Designing a minibinder against Salmonella typhimurium universal stress protein G

Target sequence: MYKTIIMPVDVFEMELSDKAIRHAEFLAQQDGVIHLLHVLPGSASMSLHRFAADVRRFEEHLQHEAETRLQTMVGHFSIDPSRIKTHVRFGSVRDVVNEMGEELDADVVVIGSRNPSITTHLLGSNASSVVRHATLPVLVVR

Starting binder sequence: HSEFEVKYPDEDGRKEYRIKLGNVTVYALVKTLQDLYDALELVLEVLDELEEKKKKKKIKIKKPGFEVELEFDDDDN

All structures and binding effects described here are predicted by computation; none has been measured.

1. Problem: With the starting binder as the baseline, what does Ile19→Asp + Leu21→Lys + Leu44→Ser do? Solution: Predicted binding is far weaker, and the baseline stays. Originally, binder Ile19 rests on target Phe58, while binder Leu21 and Leu44 both meet target Phe51. The candidate cannot be placed reliably, so its contacts are unknown. Charged and polar side chains probably suit these aromatic rings poorly, though no single mutation can be blamed.

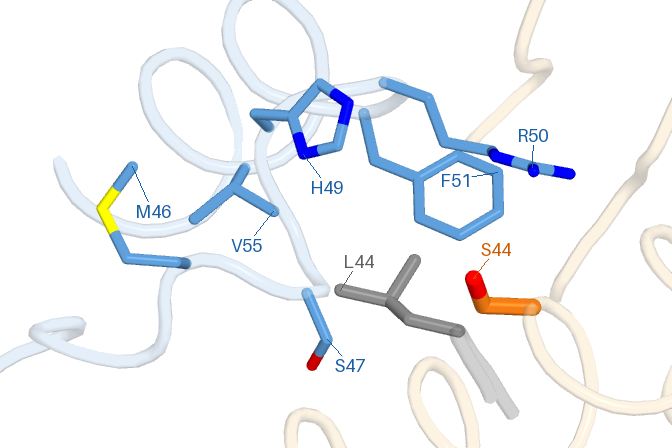
Leu44→Ser, with the old side chain in gray, the new one in orange, and target residues including Met46, His49 and Phe51 in blue. Each close-up shows one of several predicted models, with close polar atoms joined by dashes; some don't hold up in repeat predictions, and the text doesn't count them.

2. Problem: How does Tyr8→Glu, in a binder loop, fare? Solution: Predicted binding is about the same, and Tyr8 stays. Its hydrogen bond to target Arg69 disappears, and glutamate finds no steady partner. That bond may be dispensable, or offset by a new one from binder Glu3 to target His61.

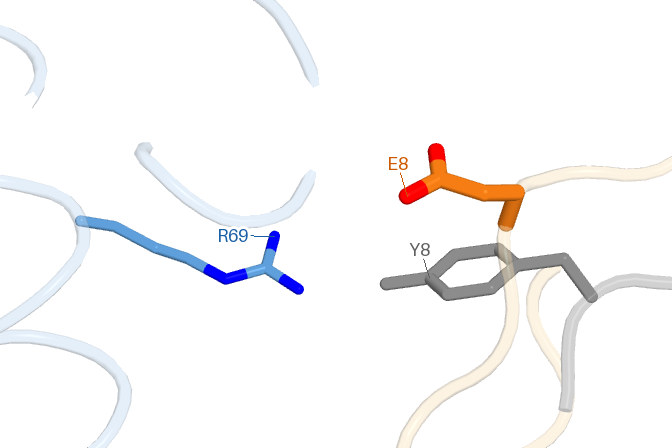
Tyr8→Glu beside target Arg69.

3. Problem: What follows from Thr32→His + Leu44→Glu? Solution: The pair is predicted to impair binding greatly and is dropped. Binder loop position 32 loses target Glu13. On the binder helix, Glu44 forms a salt bridge with target Arg50 and hydrogen bonds to the nearby backbone, but the binder shifts, losing contacts from its Ile19 to target Phe58 and its Leu21 to target Asp54. The new polar bonds apparently cannot repay these losses.

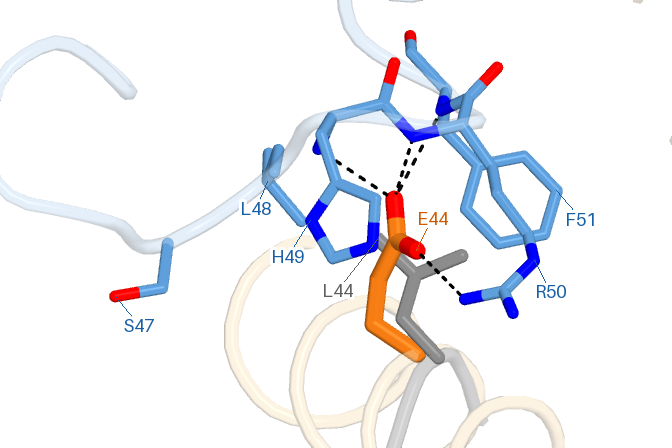
Leu44→Glu near target His49, Arg50 and Phe51, with the old binder laid onto the new pose.

4. Problem: What is the effect of Phe4→Tyr? Solution: Predicted binding hardly changes, so the baseline stands. The binder's loop ring keeps target Phe58 and His61 but leaves Leu62 and Glu65, suggesting that the latter contacts are not essential.

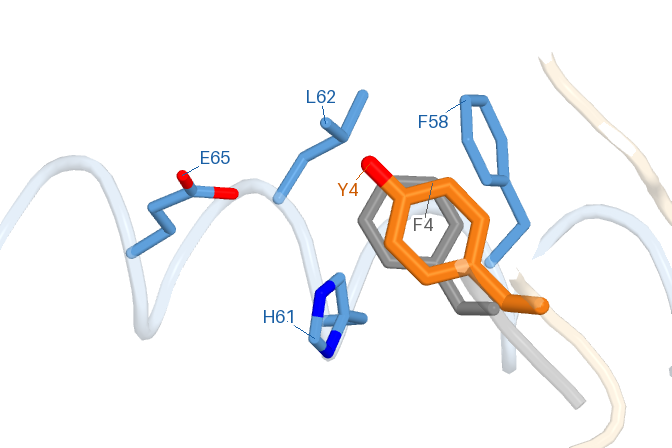
Phe4→Tyr with target Phe58, His61, Leu62 and Glu65.

5. Problem: What does Val6→Ile do in the binder's first strand? Solution: It is predicted to improve binding and joins the baseline. Valine has no steady target contact, whereas isoleucine, one carbon larger, reaches target Phe12 and plausibly buries more nonpolar surface. Binder Tyr37 also gains a hydrogen bond to the backbone of target Pro41.

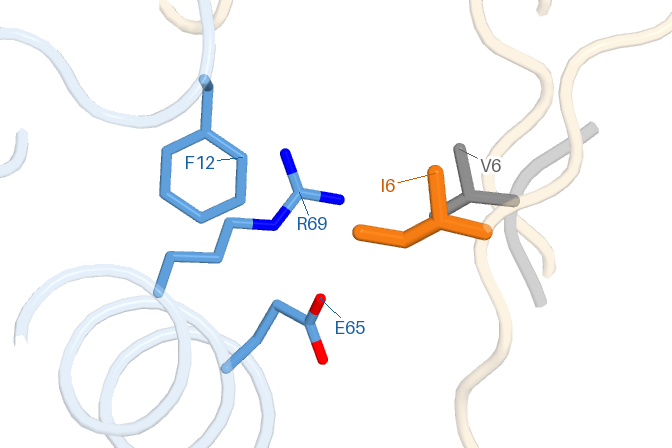
Val6→Ile near target Phe12, Glu65 and Arg69.

6. Problem: How does Arg18→Lys + Leu33→Thr + Gln34→Asp compare with the baseline? Solution: Predicted binding is stronger, and all three mutations carry forward. On the binder helix, Thr33 keeps target Phe12 and trades Pro41 and Leu62 for target Leu40. Binder position 18 still lacks a steady contact, and 34 still only grazes target Pro41. The smaller threonine may fit better, but its contribution is not isolated.

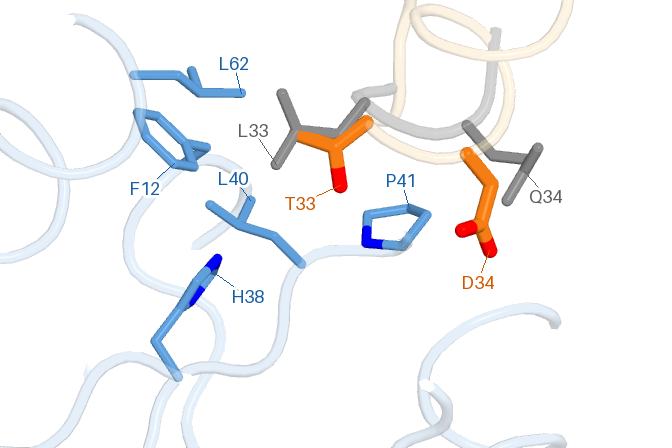
Leu33→Thr + Gln34→Asp with target Phe12, Leu40, Pro41 and Leu62.

7. Problem: What happens with Leu36→Ile + Leu40→Met in the binder helix? Solution: This candidate is predicted to weaken binding sharply and is discarded. Both positions still touch target Phe58, but Met40 loses leucine's contacts with target Met46 and Val55. Since both mutations remain hydrophobic, side-chain shape seems to matter here.

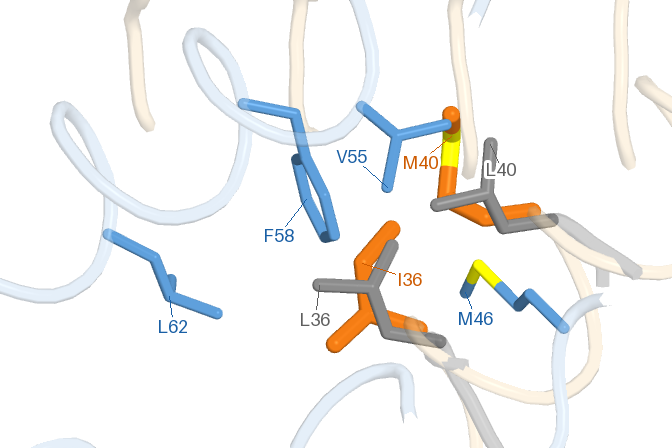
Leu36→Ile + Leu40→Met with target Met46, Val55, Phe58 and Leu62.

8. Problem: What comes of Lys15→Arg + Ile19→Phe + Ala28→Ile in the binder strands? Solution: Predicted binding stays level, and none is adopted. Arg15, like lysine, lies against target Phe12 and hydrogen bonds to its backbone, though it sits near the like charge of target Arg69. Phe19 keeps target Phe58, and position 28 has no steady partner either way.

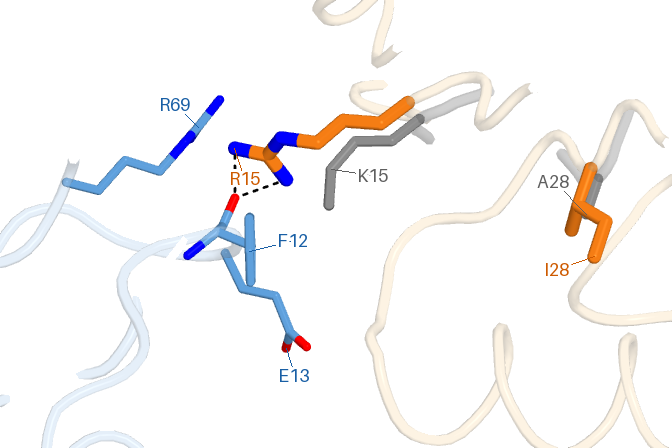
Lys15→Arg + Ala28→Ile with target Phe12, Glu13 and Arg69.

9. Problem: How does Ile19→Phe + Leu50→Tyr fare? Solution: There is little change in predicted binding, and the baseline holds. Binder position 19 meets target Phe58 before and after, while binder loop position 50 makes no lasting contact. Neither aromatic ring finds a new partner.

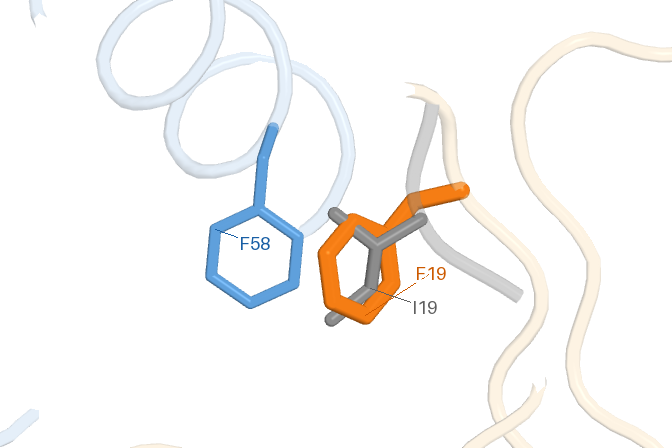
Ile19→Phe beside target Phe58.

10. Problem: What does Phe4→Thr + Glu16→Leu + Gly65→Asn do? Solution: Predicted binding is similar, and the candidate is set aside. Thr4 gives up target Phe58, His61, Leu62 and Glu65, and binder positions 16 and 65 remain without steady contacts. Binder Glu3 and Tyr17 now reach target Phe58, which may compensate for the missing ring.

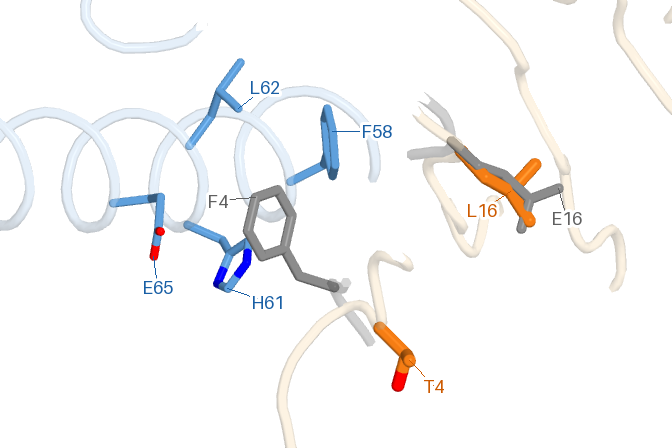
Phe4→Thr + Glu16→Leu with target Phe58, His61, Leu62 and Glu65.

11. Problem: What results from Phe4→Tyr + Leu44→Tyr? Solution: Predicted binding is much weaker, so neither is kept. Binder Tyr4 retains target Phe58 and His61. Tyr44 keeps target Phe51 but exchanges Met46 and His49 for Ser47 and Leu48, losing a backbone hydrogen bond to His49. Because Phe4→Tyr alone is neutral on an earlier baseline, the bulky ring at 44 is the likelier cause.

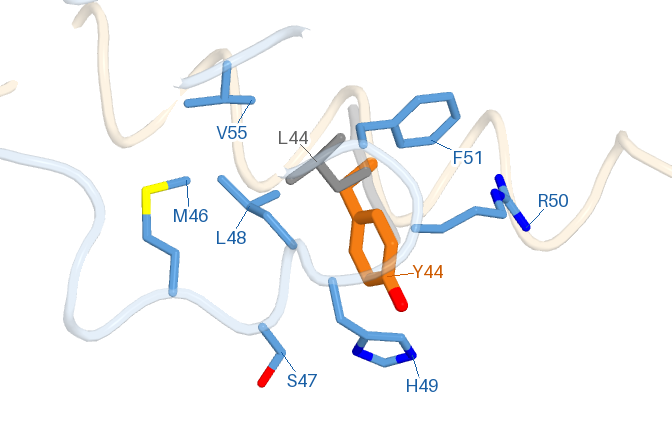
Leu44→Tyr among target Met46, Ser47, Leu48, His49 and Phe51.

12. Problem: How does Tyr17→Arg + Thr33→Leu + Asp34→Arg turn out? Solution: It is predicted to impair binding severely and is rejected. Binder strand position 17 swaps light contact with target Phe12 and Leu62 for a salt bridge to Glu65. Leu33 trades target Leu40 for Leu62, and Arg34 has no steady partner. Placing charge beside a nonpolar patch may be costly, but the contacts single out no cause.

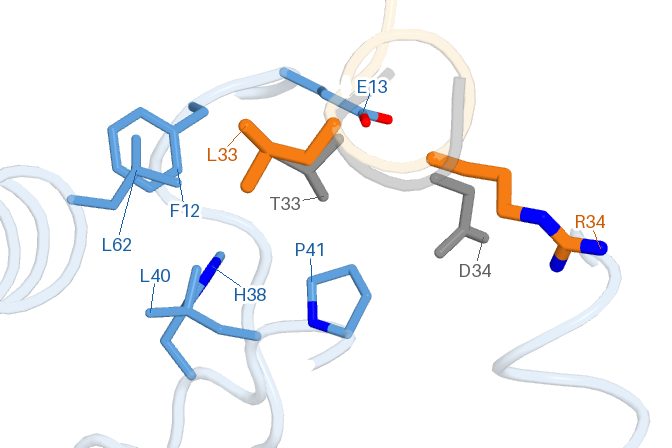
Thr33→Leu + Asp34→Arg with target Phe12, Glu13, Leu40 and Leu62.

13. Problem: What is the effect of Glu3→Leu + Glu51→Val in the binder loops? Solution: The pair is predicted to weaken binding, and both glutamates stay. Glu3 forms a salt bridge with target Arg57, which leucine merely brushes; binder position 51 has no steady contact in either form. The lost charge pairing is a plausible reason, although it is not tested alone.

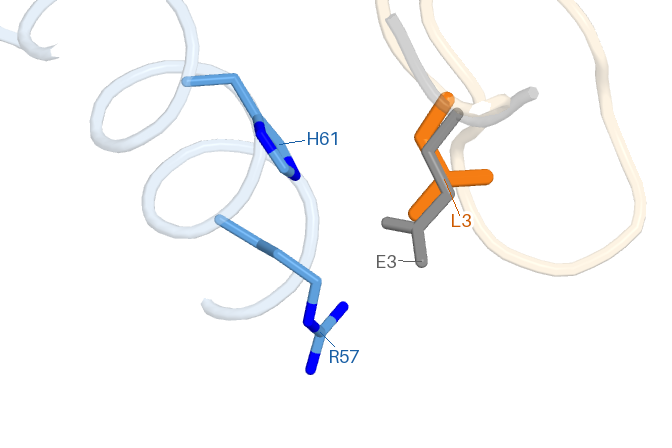
Glu3→Leu near target Arg57 and His61.

14. Problem: What follows from Lys15→Tyr + Leu21→Val + Thr32→Leu? Solution: Predicted binding is far weaker, leaving the baseline in place. There, binder Lys15 engages target Phe12, Leu21 meets target Phe51 and Asp54, and Thr32 touches target Leu122. The candidate yields no trustworthy bound arrangement, so contacts cannot show which mutation matters.

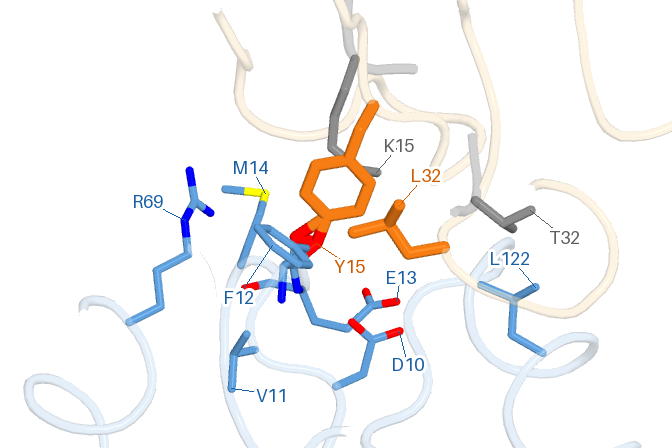
Lys15→Tyr + Thr32→Leu with target Phe12, Glu13, Arg69 and Leu122.

15. Problem: What happens with Phe4→Asn + Leu36→Ile + Glu41→Ile? Solution: Predicted binding is essentially unchanged, and none carries forward. Binder Asn4 loses the ring's contacts, while Ile36 adds target Phe12 and Leu62 to Phe58. Ile41 keeps target Met46 but loses the hydrogen bond to Ser45. Tolerance of Ile36 here hints that Met40, or the pairing, is the difficulty in candidate 7.

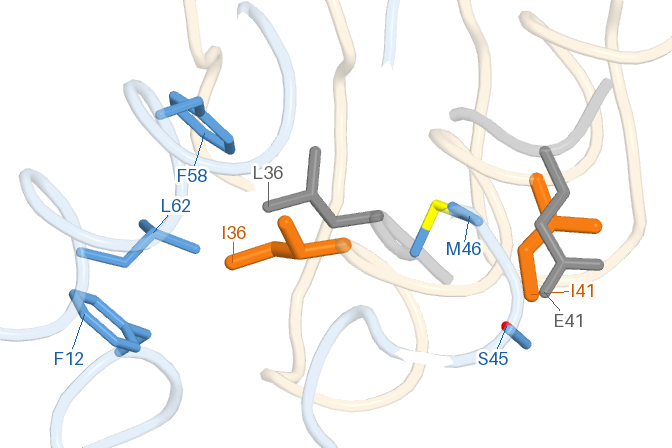
Leu36→Ile + Glu41→Ile with target Phe12, Ser45, Met46, Phe58 and Leu62.

16. Problem: How does Ile19→Met + Asp48→Ser fare? Solution: The pair is predicted to strengthen binding and enters the baseline. Binder Met19 still rests on target Phe58. On the helix, Ser48 stays against target His49 without aspartate's hydrogen bond. Binder Tyr37 gains target Met46, while binder Leu44 moves from Met46 to target Leu48. This repacking may help, but neither mutation is tested alone.

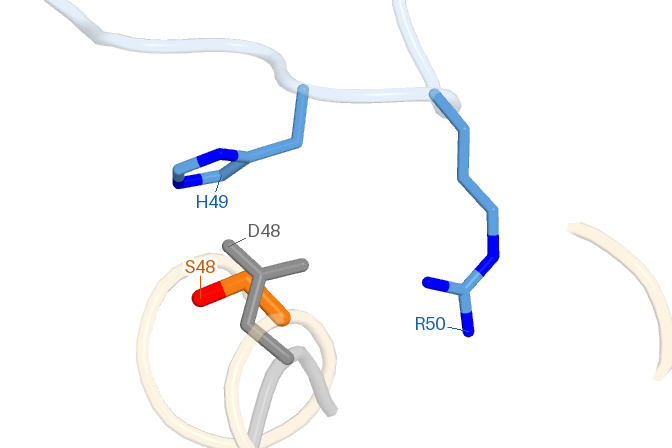
Asp48→Ser beside target His49 and Arg50.

17. Problem: What does Thr32→Ser do? Solution: It leaves predicted binding about level, and Thr32 remains. Without the methyl group, this binder loop residue only skims target Glu13. Binder Lys15 loses its salt bridge to Glu13 while binder Glu51 gains one to target Arg50, changes that may cancel.

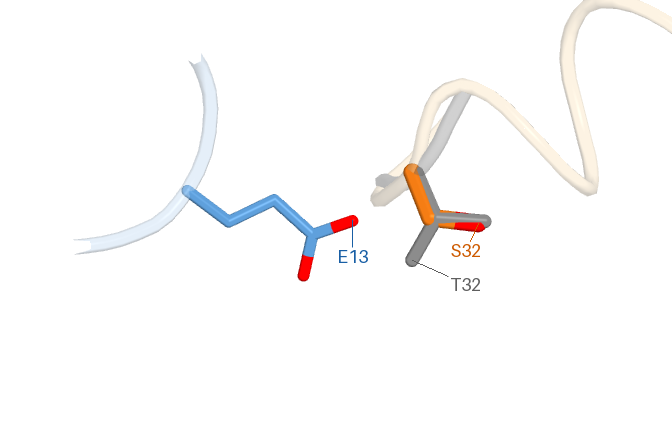
Thr32→Ser beside target Glu13.

18. Problem: What comes of Met19→Phe? Solution: Predicted binding is much the same, so Met19 stays. Either binder side chain lies against target Phe58, consistent with a strand position that accepts several hydrophobic shapes.

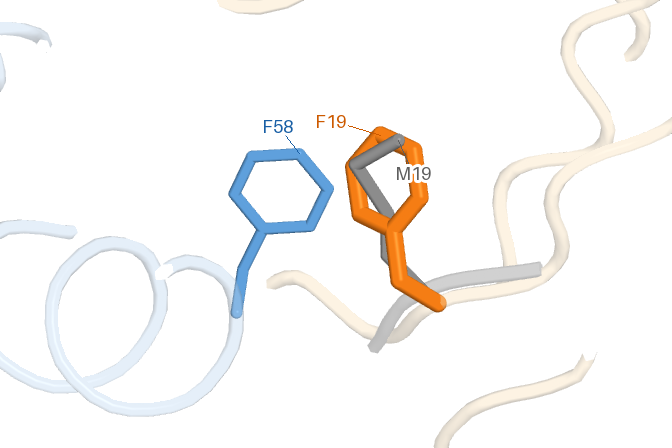
Met19→Phe beside target Phe58.

The best design overall is candidate 16, which carries Val6→Ile + Arg18→Lys + Ile19→Met + Leu33→Thr + Gln34→Asp + Asp48→Ser. Its interface is modelled with confidence, and its predicted binding is far stronger than the starting binder's.

Final binder sequence: HSEFEIKYPDEDGRKEYKMKLGNVTVYALVKTTDDLYDALELVLEVLSELEEKKKKKKIKIKKPGFEVELEFDDDDN

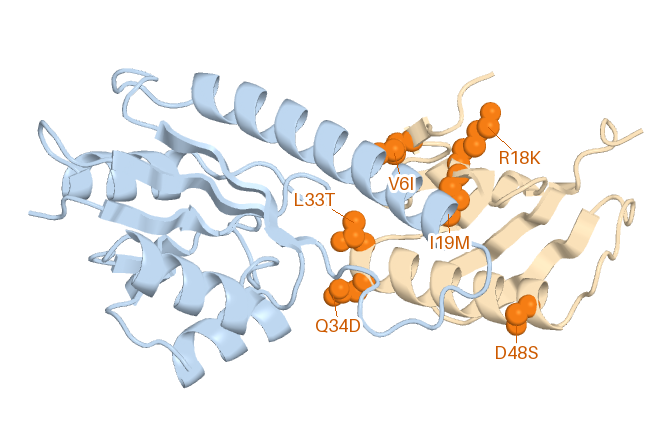
The whole final complex, with the target in pale blue, the binder in pale orange and side chains that differ from the start as orange spheres.

The predictions favor a binder that covers target Phe12, Met46, Phe51, Val55, Phe58 and Leu62 with well-fitted nonpolar side chains. On the binder helix, that means leucine at 40 and 44, leucine or isoleucine at 36, and Tyr37, never varied, which spans target Pro41 to Ser43 and hydrogen bonds to Glu59. On the binder strands, it means isoleucine at 6, leucine at 21 and a sizeable hydrophobic residue at 19.

Around this core, the predictions favor small polar binder residues, Thr33, Asp34 and Ser48, although each arrives with other mutations. They also support keeping binder Glu3 opposite target Arg57 and a long hydrogen-bond donor at 15 for the backbone of target Phe12. Binder positions 4 and 8 are more forgiving. The changes to avoid, all seen only in combinations, are serine, glutamate or tyrosine at 44, methionine at 40, lysine or valine at 21, and charge at 17 or 19. A new salt bridge does not ensure stronger predicted binding when the surrounding packing is disturbed.